# Shaping a minibinder against a staphylococcal NUDIX hydrolase

The target is a NUDIX hydrolase from Staphylococcus, possibly a single domain of the protein, and the binder is a helical minibinder of 80 residues.

Target sequence: MDGYNLIIIYNKDINKVLMCKRVNEPFYGKYNFCGGKIEKNEKSEKAAYRELSEESNIQKSDVKLEHLTTLFYHMEEYYIDVYVGILNSNTIEIYGDENPLYWISIYEDFFDSKNFAGYGLIGHLLEESKRNFLKE

Starting binder: SMEEILKIYSKLAKKLNKFGDDDSPKALRAMFNKADDTREELYKLGFSLEEVNEALKEFIKRNPKLSKRLKQVMSPGMSF

Predicted structure:
Amino acid sequence: MDGYNLIIIYNKDINKVLMCKRVNEPFYGKYNFCGGKIEKNEKSEKAAYRELSEESNIQKSDVKLEHLTTLFYHMEEYYIDVYVGILNSNTIEIYGDENPLYWISIYEDFFDSKNFAGYGLIGHLLEESKRNFLKE
Amino acid sequence: SMEEILKIYSKLAKKLNKFGDDDSPKALRAMFNKADDTREELYKLGFSLEEVNEALKEFIKRNPKLSKRLKQVMSPGMSF
């Protein structure tokens, strides 16, 4: 089964999350989390740090990633490992790759499918991170 | 057992179908919350991930029309 990841990054003040704005279909013009494919023989946590670095220039020294949940898509035969972390500094320099990056307020309506990819998945994952990672 | 999980999925699918074509933020939130409640129920009942996955595939195969929303919240078309 093919594996993918999604990586939720809170800023140090935990009032914004890092998102990319898609420049390709599907979900053109909508916000998504950083993430990508887990490579053959690559450990899941290693893949999460690699994808984060490739897409944002955030390095392993800038954040401790923790596994939040795994989503299984049985009909499409793939899974998504979801990681979450908090940047350890406000001075970390962020560089986008193909998709431009934005800090988005955690008070946005992440269930609004006009702005956010995944038809509610982004909002669902953020609520889970607040409950199970931030312990709110 | 498979039959117990299929019954649980039938219950969830019926609840989700009440939303019709409503894709508003409030409806999407509610549907994901109901799916999350069902995942928690299955976890507390002690079913393995393999059992849960096989039952989901079987339910969707047997009930394609009833499963439209169930697929949306359990198998979203997320791109990477």
């Amino acid at each position: 089964m093919d594996g993918y990841n999604l990586i939720i990054i809170y800023n140090k003040d935990i009032n914004k999350v890092l998102m990319c704005k898609r420049v390709n279909e599907p979900f053109y013009g909508k916000y998504n989390f950083c993430g990508g494919k887990i490579e053959k023989n690559e450990k899941s946590e290693k893949a999460a740090y690699r994808e984060l670095s490739e897409e944002s220039n955030i390095q392993k020294s800038d954040v401790k990633l923790e596994h939040l949940t795994t989503l299984f898509y049985h009909m499409e035969e793939y899974y998504i490992d979801v990681y979450v972390g908090i940047l350890n500094s406000n001075t970390i320099e962020i560089y986008g790759d193909e998709n431009p990056l934005y800090w988005i307020s955690i008070y946005e309506d992440f269930f609004d499918s006009k702005n956010f990819a995944g038809y509610g998945l982004i909002g669902h994952l953020l609520e889970e991170s607040k409950r199970n990672f931030l312990k709110e | 057992s498979m039959e117990e999980i299929l019954k649980i999925y039938s219950k969830l699918a019926k609840k989700l179908n009440k939303f019709g074509d409503d894709d508003s933020p409030k409806a999407l939130r509610a549907m994901f919350n109901k799916a999350d409640d069902t995942r928690e129920e299955l976890y507390k009942l002690g079913f393995s991930l393999e059992e849960v996955n096989e039952a989901l595939k079987e339910f969707i195969k047997r009930n394609p029309k009833l499963s439209k929303r169930l697929k949306q919240v359990m198998s979203p078309g997320m791109s990477f």

The site on the target spans a strand from L68 to Y73, the following loop with H74 and M75, a loop region from D109 to G120, and a helix from L121 to N132. Every structure and binding outcome here is a computed prediction, and nothing is measured. Each variant changes binder residues in the incumbent, the best design so far.

## 1. F32Y, N53Q, S79N

F32, on helix 2, packs against target G120, L121 and H124. N53, on helix 3, hydrogen-bonds to target H74, while S79, on helix 4, meets target P26 and N32. The combination seems to leave predicted affinity intact, and the starting design stays. Y32 keeps target G120 and H124, but Q53 only grazes the surface and N79 finds no steady partner. A new hydrogen bond from S75 to the target backbone may compensate.

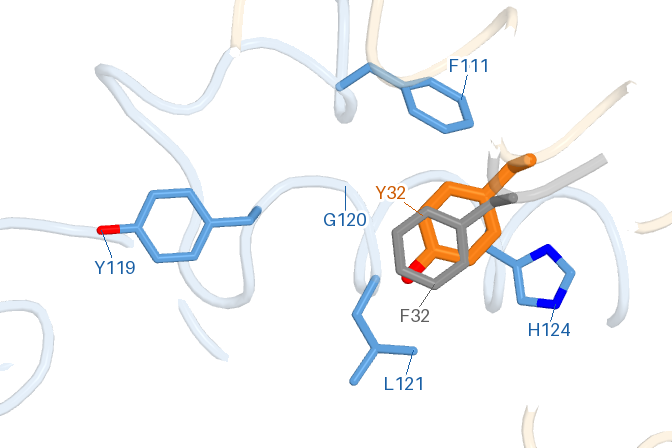
F32Y near target G120, L121 and H124, with the old side chain gray, the new one orange and target residues blue. Here and below, any dashes link polar atoms that lie close in one sampled model; the text counts only contacts that most of the models share.

## 2. R29F, N53Q, L56T

R29, on helix 2, forms salt bridges with target D109 and E127 and lies against target F111. N53 bonds to target H74, and L56, on helix 3, has no regular contact. These changes are predicted to weaken binding severely. The variant has no reliable placement, but I suspect the lost charge, since phenylalanine cannot pair with carboxylates.

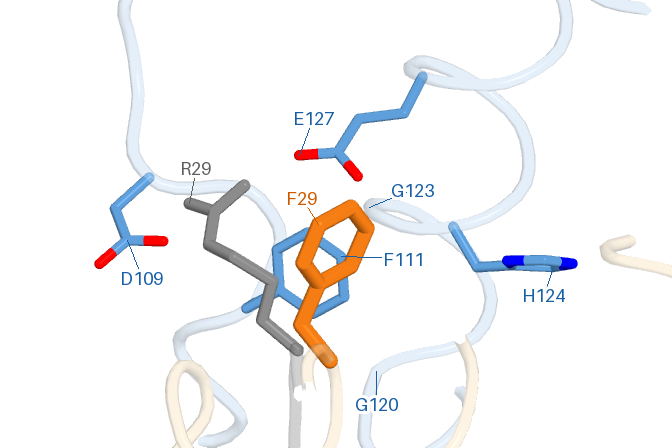
R29F near target D109, F111 and E127, with the variant laid onto the earlier pose.

## 3. L49Y, M74L

L49, on helix 3, rests on target F72, and M74, on helix 4, brushes target F72 and Y73. After both changes, the binder is expected to bind as before, so neither is kept. Y49 takes over the same packing and L74 remains marginal, suggesting some tolerance here.

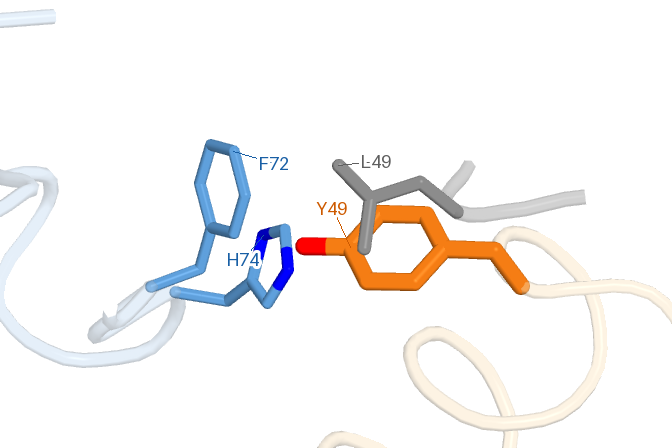
L49Y beside target F72 and H74.

## 4. L28Y, S75I

L28, on helix 2, contacts target F111, Y119 and G120, while S75 leans on target Y73. Swap in tyrosine and isoleucine, and the model gives a weaker binder. Y28 loses target F111 and I75 makes only glancing contact, so the extra bulk apparently buys no packing.

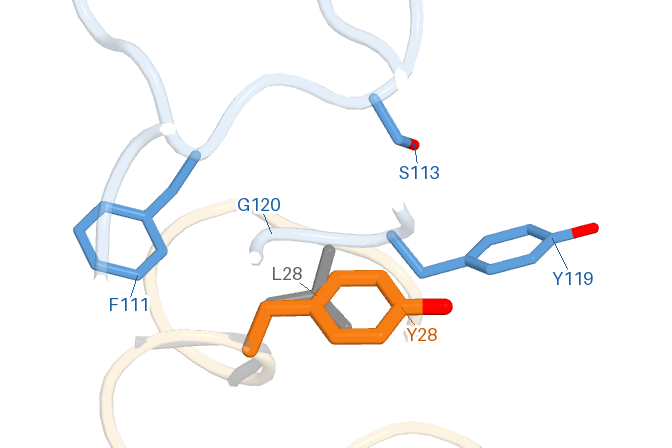
L28Y among target F111, Y119 and G120.

## 5. L28Q, R29L, P76I

L28 and R29 share target F111, with R29 also bridging two acids. P76, on helix 4, sits against target Y73 and L121. The trio seems to diminish predicted affinity sharply. No dependable pose emerges. Removing the arginine is again a plausible cause, though either other change could contribute.

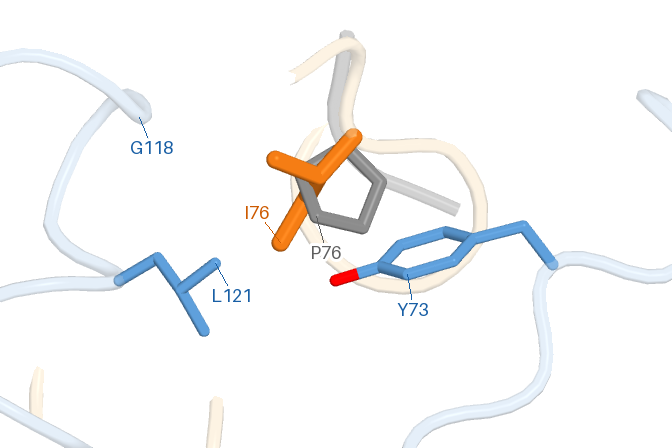
P76I near target Y73 and L121.

## 6. L56A, F80V

L56 has no steady target partner, whereas the terminal F80 nestles among target Y4, L6, G36 and I80. Shrinking both weakens modelled binding greatly. The pose becomes uncertain. Valine may be too small to replace the ring, or alanine may undermine the binder's own packing.

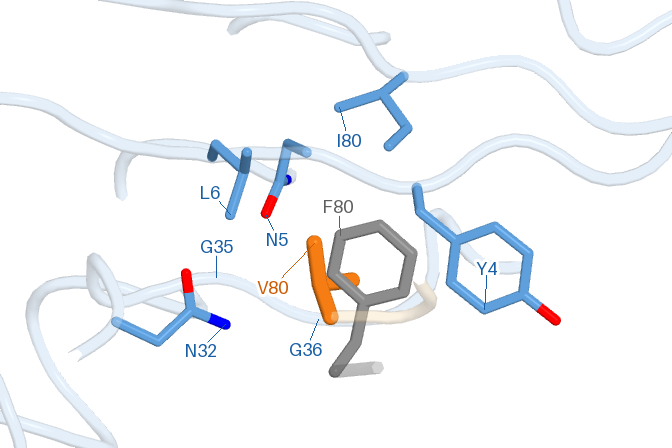
F80V among target Y4, L6, G36 and I80.

## 7. R29M, N33R

R29 bridges target D109 and E127, and N33, a helical turn away, just reaches that glutamate. After these changes, the binder is predicted to bind more loosely. M29 packs on target F111 and E127 without the salt bridges, and nearby P25 and L28 lose contacts. R33 pairs with target E128 but approaches the like-charged target R131, apparently too little compensation.

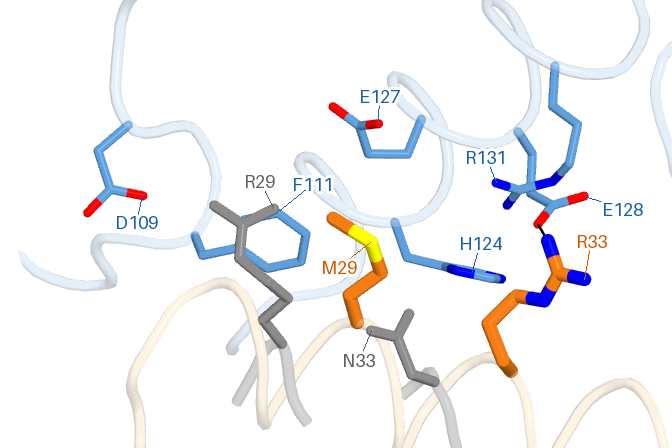
R29M and N33R facing target D109, F111, E127, E128 and R131.

## 8. F32Y, D36R

F32 covers target G120, L121 and H124, while D36, further along helix 2, skims target H124 and R131. Swap in tyrosine and arginine, and the prediction is a stronger binder, our new incumbent. Y32 keeps that packing, and R36 forms a salt bridge with target E128 despite target R131 nearby. F32Y also appeared in a neutral variant, so the charge reversal is the likelier contributor.

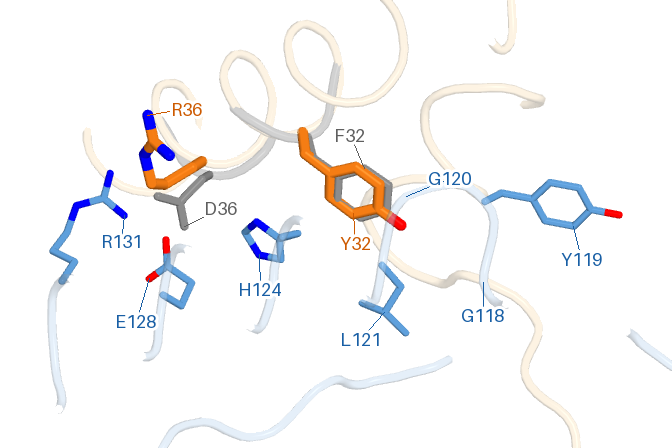
F32Y and D36R beside target G120, L121, H124, E128 and R131.

## 9. R36L, Q72R

R36 pairs with target E128, and Q72, on helix 4, grazes target Y119. The pair seems to diminish computed affinity. L36 packs on target H124 and R72 on target Y119, but the salt bridge goes, along with two hydrogen bonds from helix 4 to the target strand. The added packing probably cannot repay those losses.

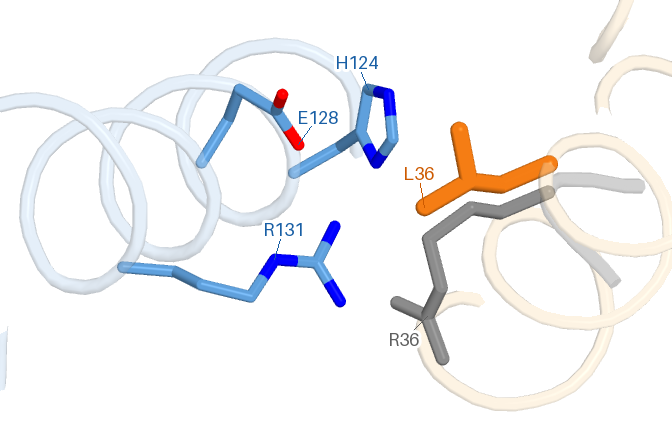
R36L near target H124, E128 and R131.

## 10. Y32W, N53Q

Y32 lies over target G120, L121 and H124, and N53 bonds to target H74. Enlarging both improves predicted binding, and both changes carry forward. W32 also reaches target F111 and hydrogen-bonds to the backbone of target Y119, while Q53 packs on target F72 and H74. Glycine's lack of a side chain plausibly leaves room for the broad indole.

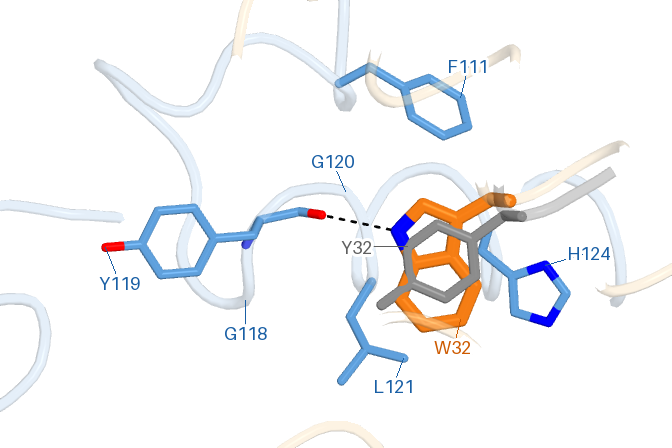
Y32W among target F111, Y119, G120, L121 and H124.

## 11. R29L, Q53E

R29 still bridges target D109 and E127, and Q53 rests on target F72 and H74. After these changes, the binder is expected to bind far more loosely. It finds no convincing pose. Lost charge pairing at 29 fits the earlier variants, although the new acid at 53 may add to the cost.

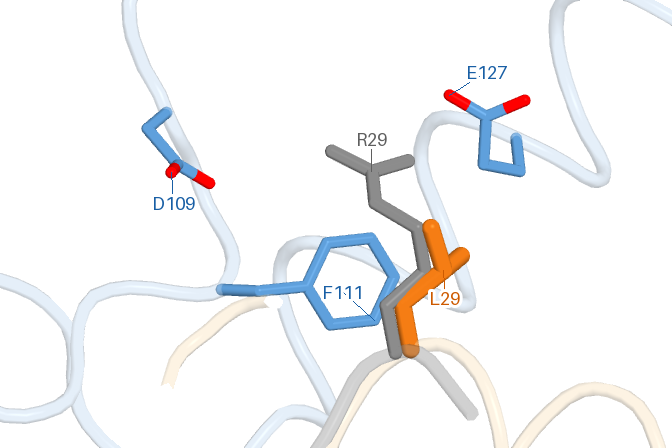
R29L near target D109, F111 and E127.

## 12. R29W, R36K, K57L

R29 pairs with target D109 and E127, R36 with target E127 and E128, and K57, on helix 3, lies along target H74. Swap in all three, and the model returns a much weaker binder. Its placement is unresolved. Lysine preserves the charge at 36, which points suspicion toward the other two changes.

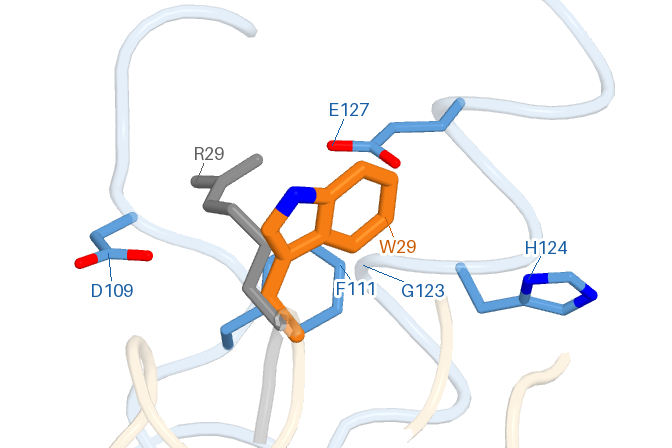
R29W near target D109, F111 and E127, with the variant laid onto the earlier pose.

## 13. R39I, S75N, M78F

R39, on helix 2, brushes target H124. On helix 4, S75 bonds to the backbone of target F72, and M78 touches target N32 and L121. The set seems to leave modelled affinity intact, and the incumbent stays. I39 is disengaged, N75 shifts to target L71, and F78 grazes target T69. The contacts do not explain why these losses cost so little.

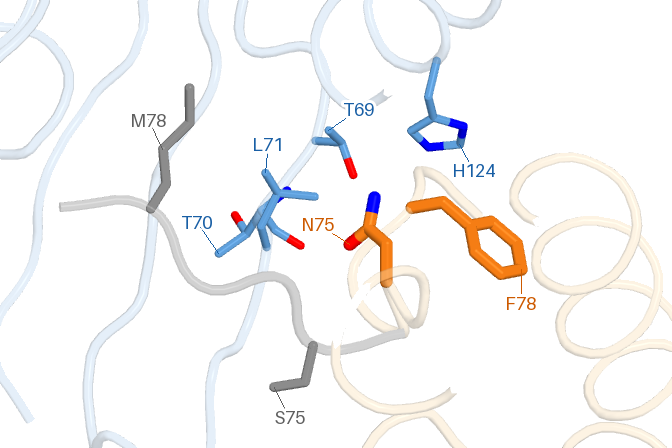
M78F and S75N near target T69, T70 and L71, with the old binder laid onto the new pose.

## 14. I60L, Q72E, P76V

I60, on helix 3, packs against target M75, Q72 against target Y119, and P76 against target Y73. Together the changes improve computed binding, giving a new incumbent. L60 keeps its partner, E72 hydrogen-bonds to target Y73, and V76 adds target L71. Q53 gains a hydrogen bond to target H74, and L56 now packs there too. Helices 3 and 4 seem better seated, though no single change can claim the credit.

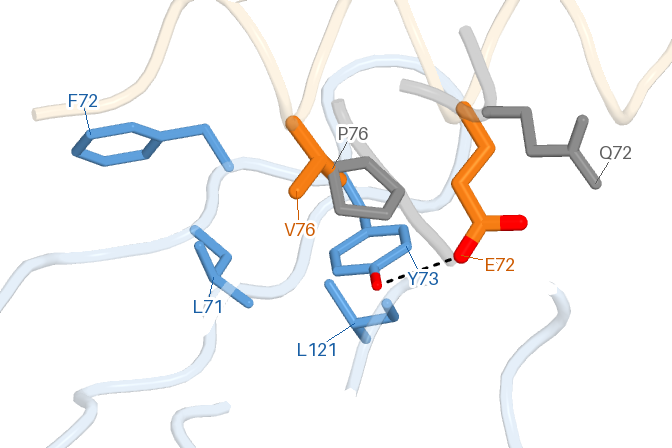
P76V and Q72E beside target L71, Y73 and L121, with the old binder laid onto the new pose.

## 15. L28V, Q53R

L28 touches target Y119 and G120, and Q53 hydrogen-bonds to target H74. After both changes, the binder is predicted to bind more loosely. V28 reaches only target F111, and R53 turns to target T70 and F72. D23 loses target S113 and Y119, and R29 loses target D109, suggesting a poorer seat on that loop.

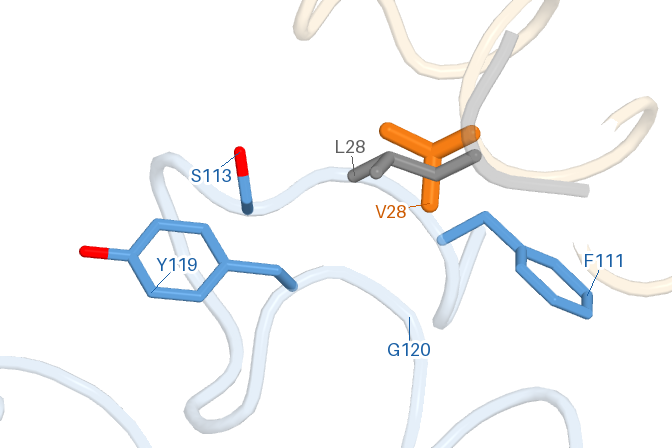
L28V among target F111, S113, Y119 and G120.

## 16. R29I, R69Q

R29 holds its two salt bridges, and R69, on helix 4, lies against target Y119. Swap in isoleucine and glutamine, and the prediction is a far weaker binder. I29 still packs on target F111 and Q69 on target Y119, but both bridges vanish, as does the one from R36 to target E127. Packing alone appears insufficient at 29.

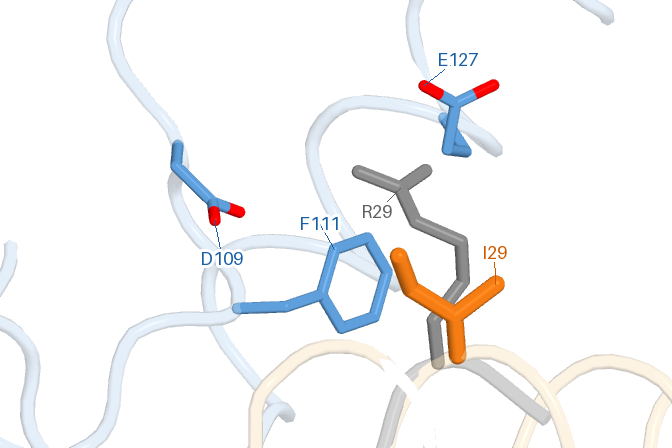
R29I near target D109, F111 and E127.

## 17. Q53I, K57T

Q53 hydrogen-bonds to target H74, and K57 packs against the same ring. The two changes seem to diminish predicted affinity greatly. I53 touches the histidine but cannot bond to it, and the short T57 hardly reaches. Both new residues are also β-branched, which may strain helix 3.

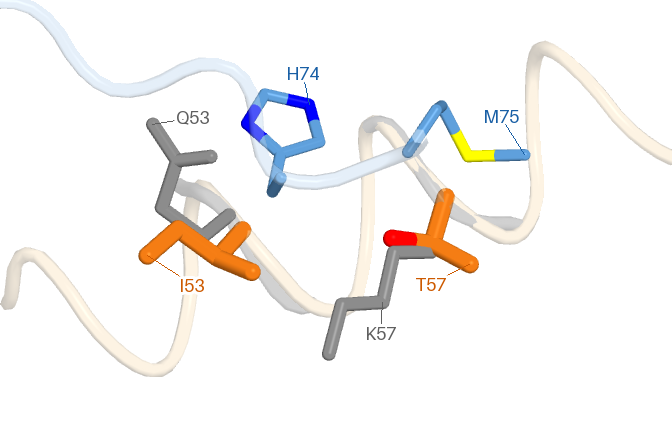
Q53I and K57T beside target H74 and M75, with the old binder laid onto the new pose.

## 18. L28N, W32Y, S75T

L28 packs on target Y119 and G120, W32 spans target F111 to H124, and S75 skims target F72, Y73 and H74. This set improves predicted binding and becomes the incumbent. N28 hydrogen-bonds to target S113 and the backbone of target F111, Y32 retains the packing, and T75 settles on target Y73. The new bonds may outweigh losing the indole's hydrogen bond and the bridge from R29 to target D109.

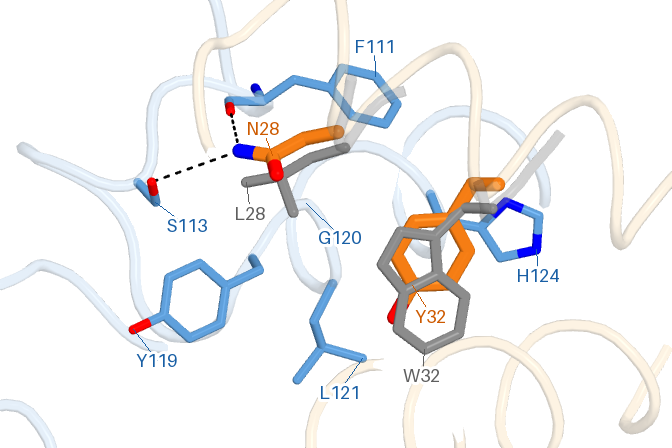
W32Y and L28N among target F111, S113, Y119, G120 and H124.

## 19. N28L, E72P

N28 bonds to target F111 and S113, and E72 to target Y73. After these changes, the binder is expected to bind more loosely. L28 packs without hydrogen bonds, P72 loses touch, and D23 releases the target loop, although R29 regains target D109. This supports a role for the polar contacts, but proline could also disturb helix 4.

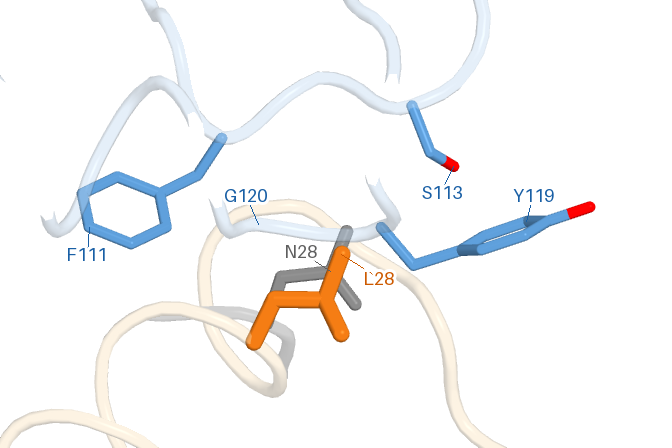
N28L among target F111, S113, Y119 and G120.

## What this target wants

Variant 18 is the best overall, predicted to bind far better than the start and with a confidently modelled interface. It carries L28N, F32Y, D36R, N53Q, I60L, Q72E, S75T and P76V.

Final binder: SMEEILKIYSKLAKKLNKFGDDDSPKANRAMYNKARDTREELYKLGFSLEEVQEALKEFLKRNPKLSKRLKEVMTVGMSF

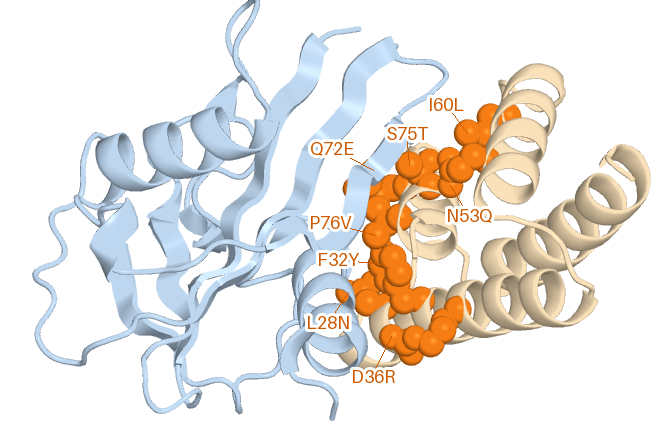
The final complex, with the target pale blue, the binder pale orange and side chains that differ from the start as orange spheres.

Changes always came in groups, so individual assignments are inferences. On helix 2, the predictions favor arginines at 29 and 36 facing target E127 and E128, an aromatic ring at 32 over target G120, L121 and H124, and asparagine at 28 bonding to the loop at target F111 and S113.

On helix 3, they favor an amide at 53 and a long side chain at 57 against target H74, with an aliphatic residue at 60 on target M75. On helix 4, glutamate at 72 and compact residues at 75 and 76 suit the surface around target L71 and Y73. The terminal F80, now against target L68, T69, L125 and E128, looks worth keeping.

Above all, the predictions argue against a hydrophobic replacement for R29, since every variant with one fares worse. They also discourage leucine at 36, proline at 72, β-branched residues at 53 and 57 together, and shrinking 56 and 80 together.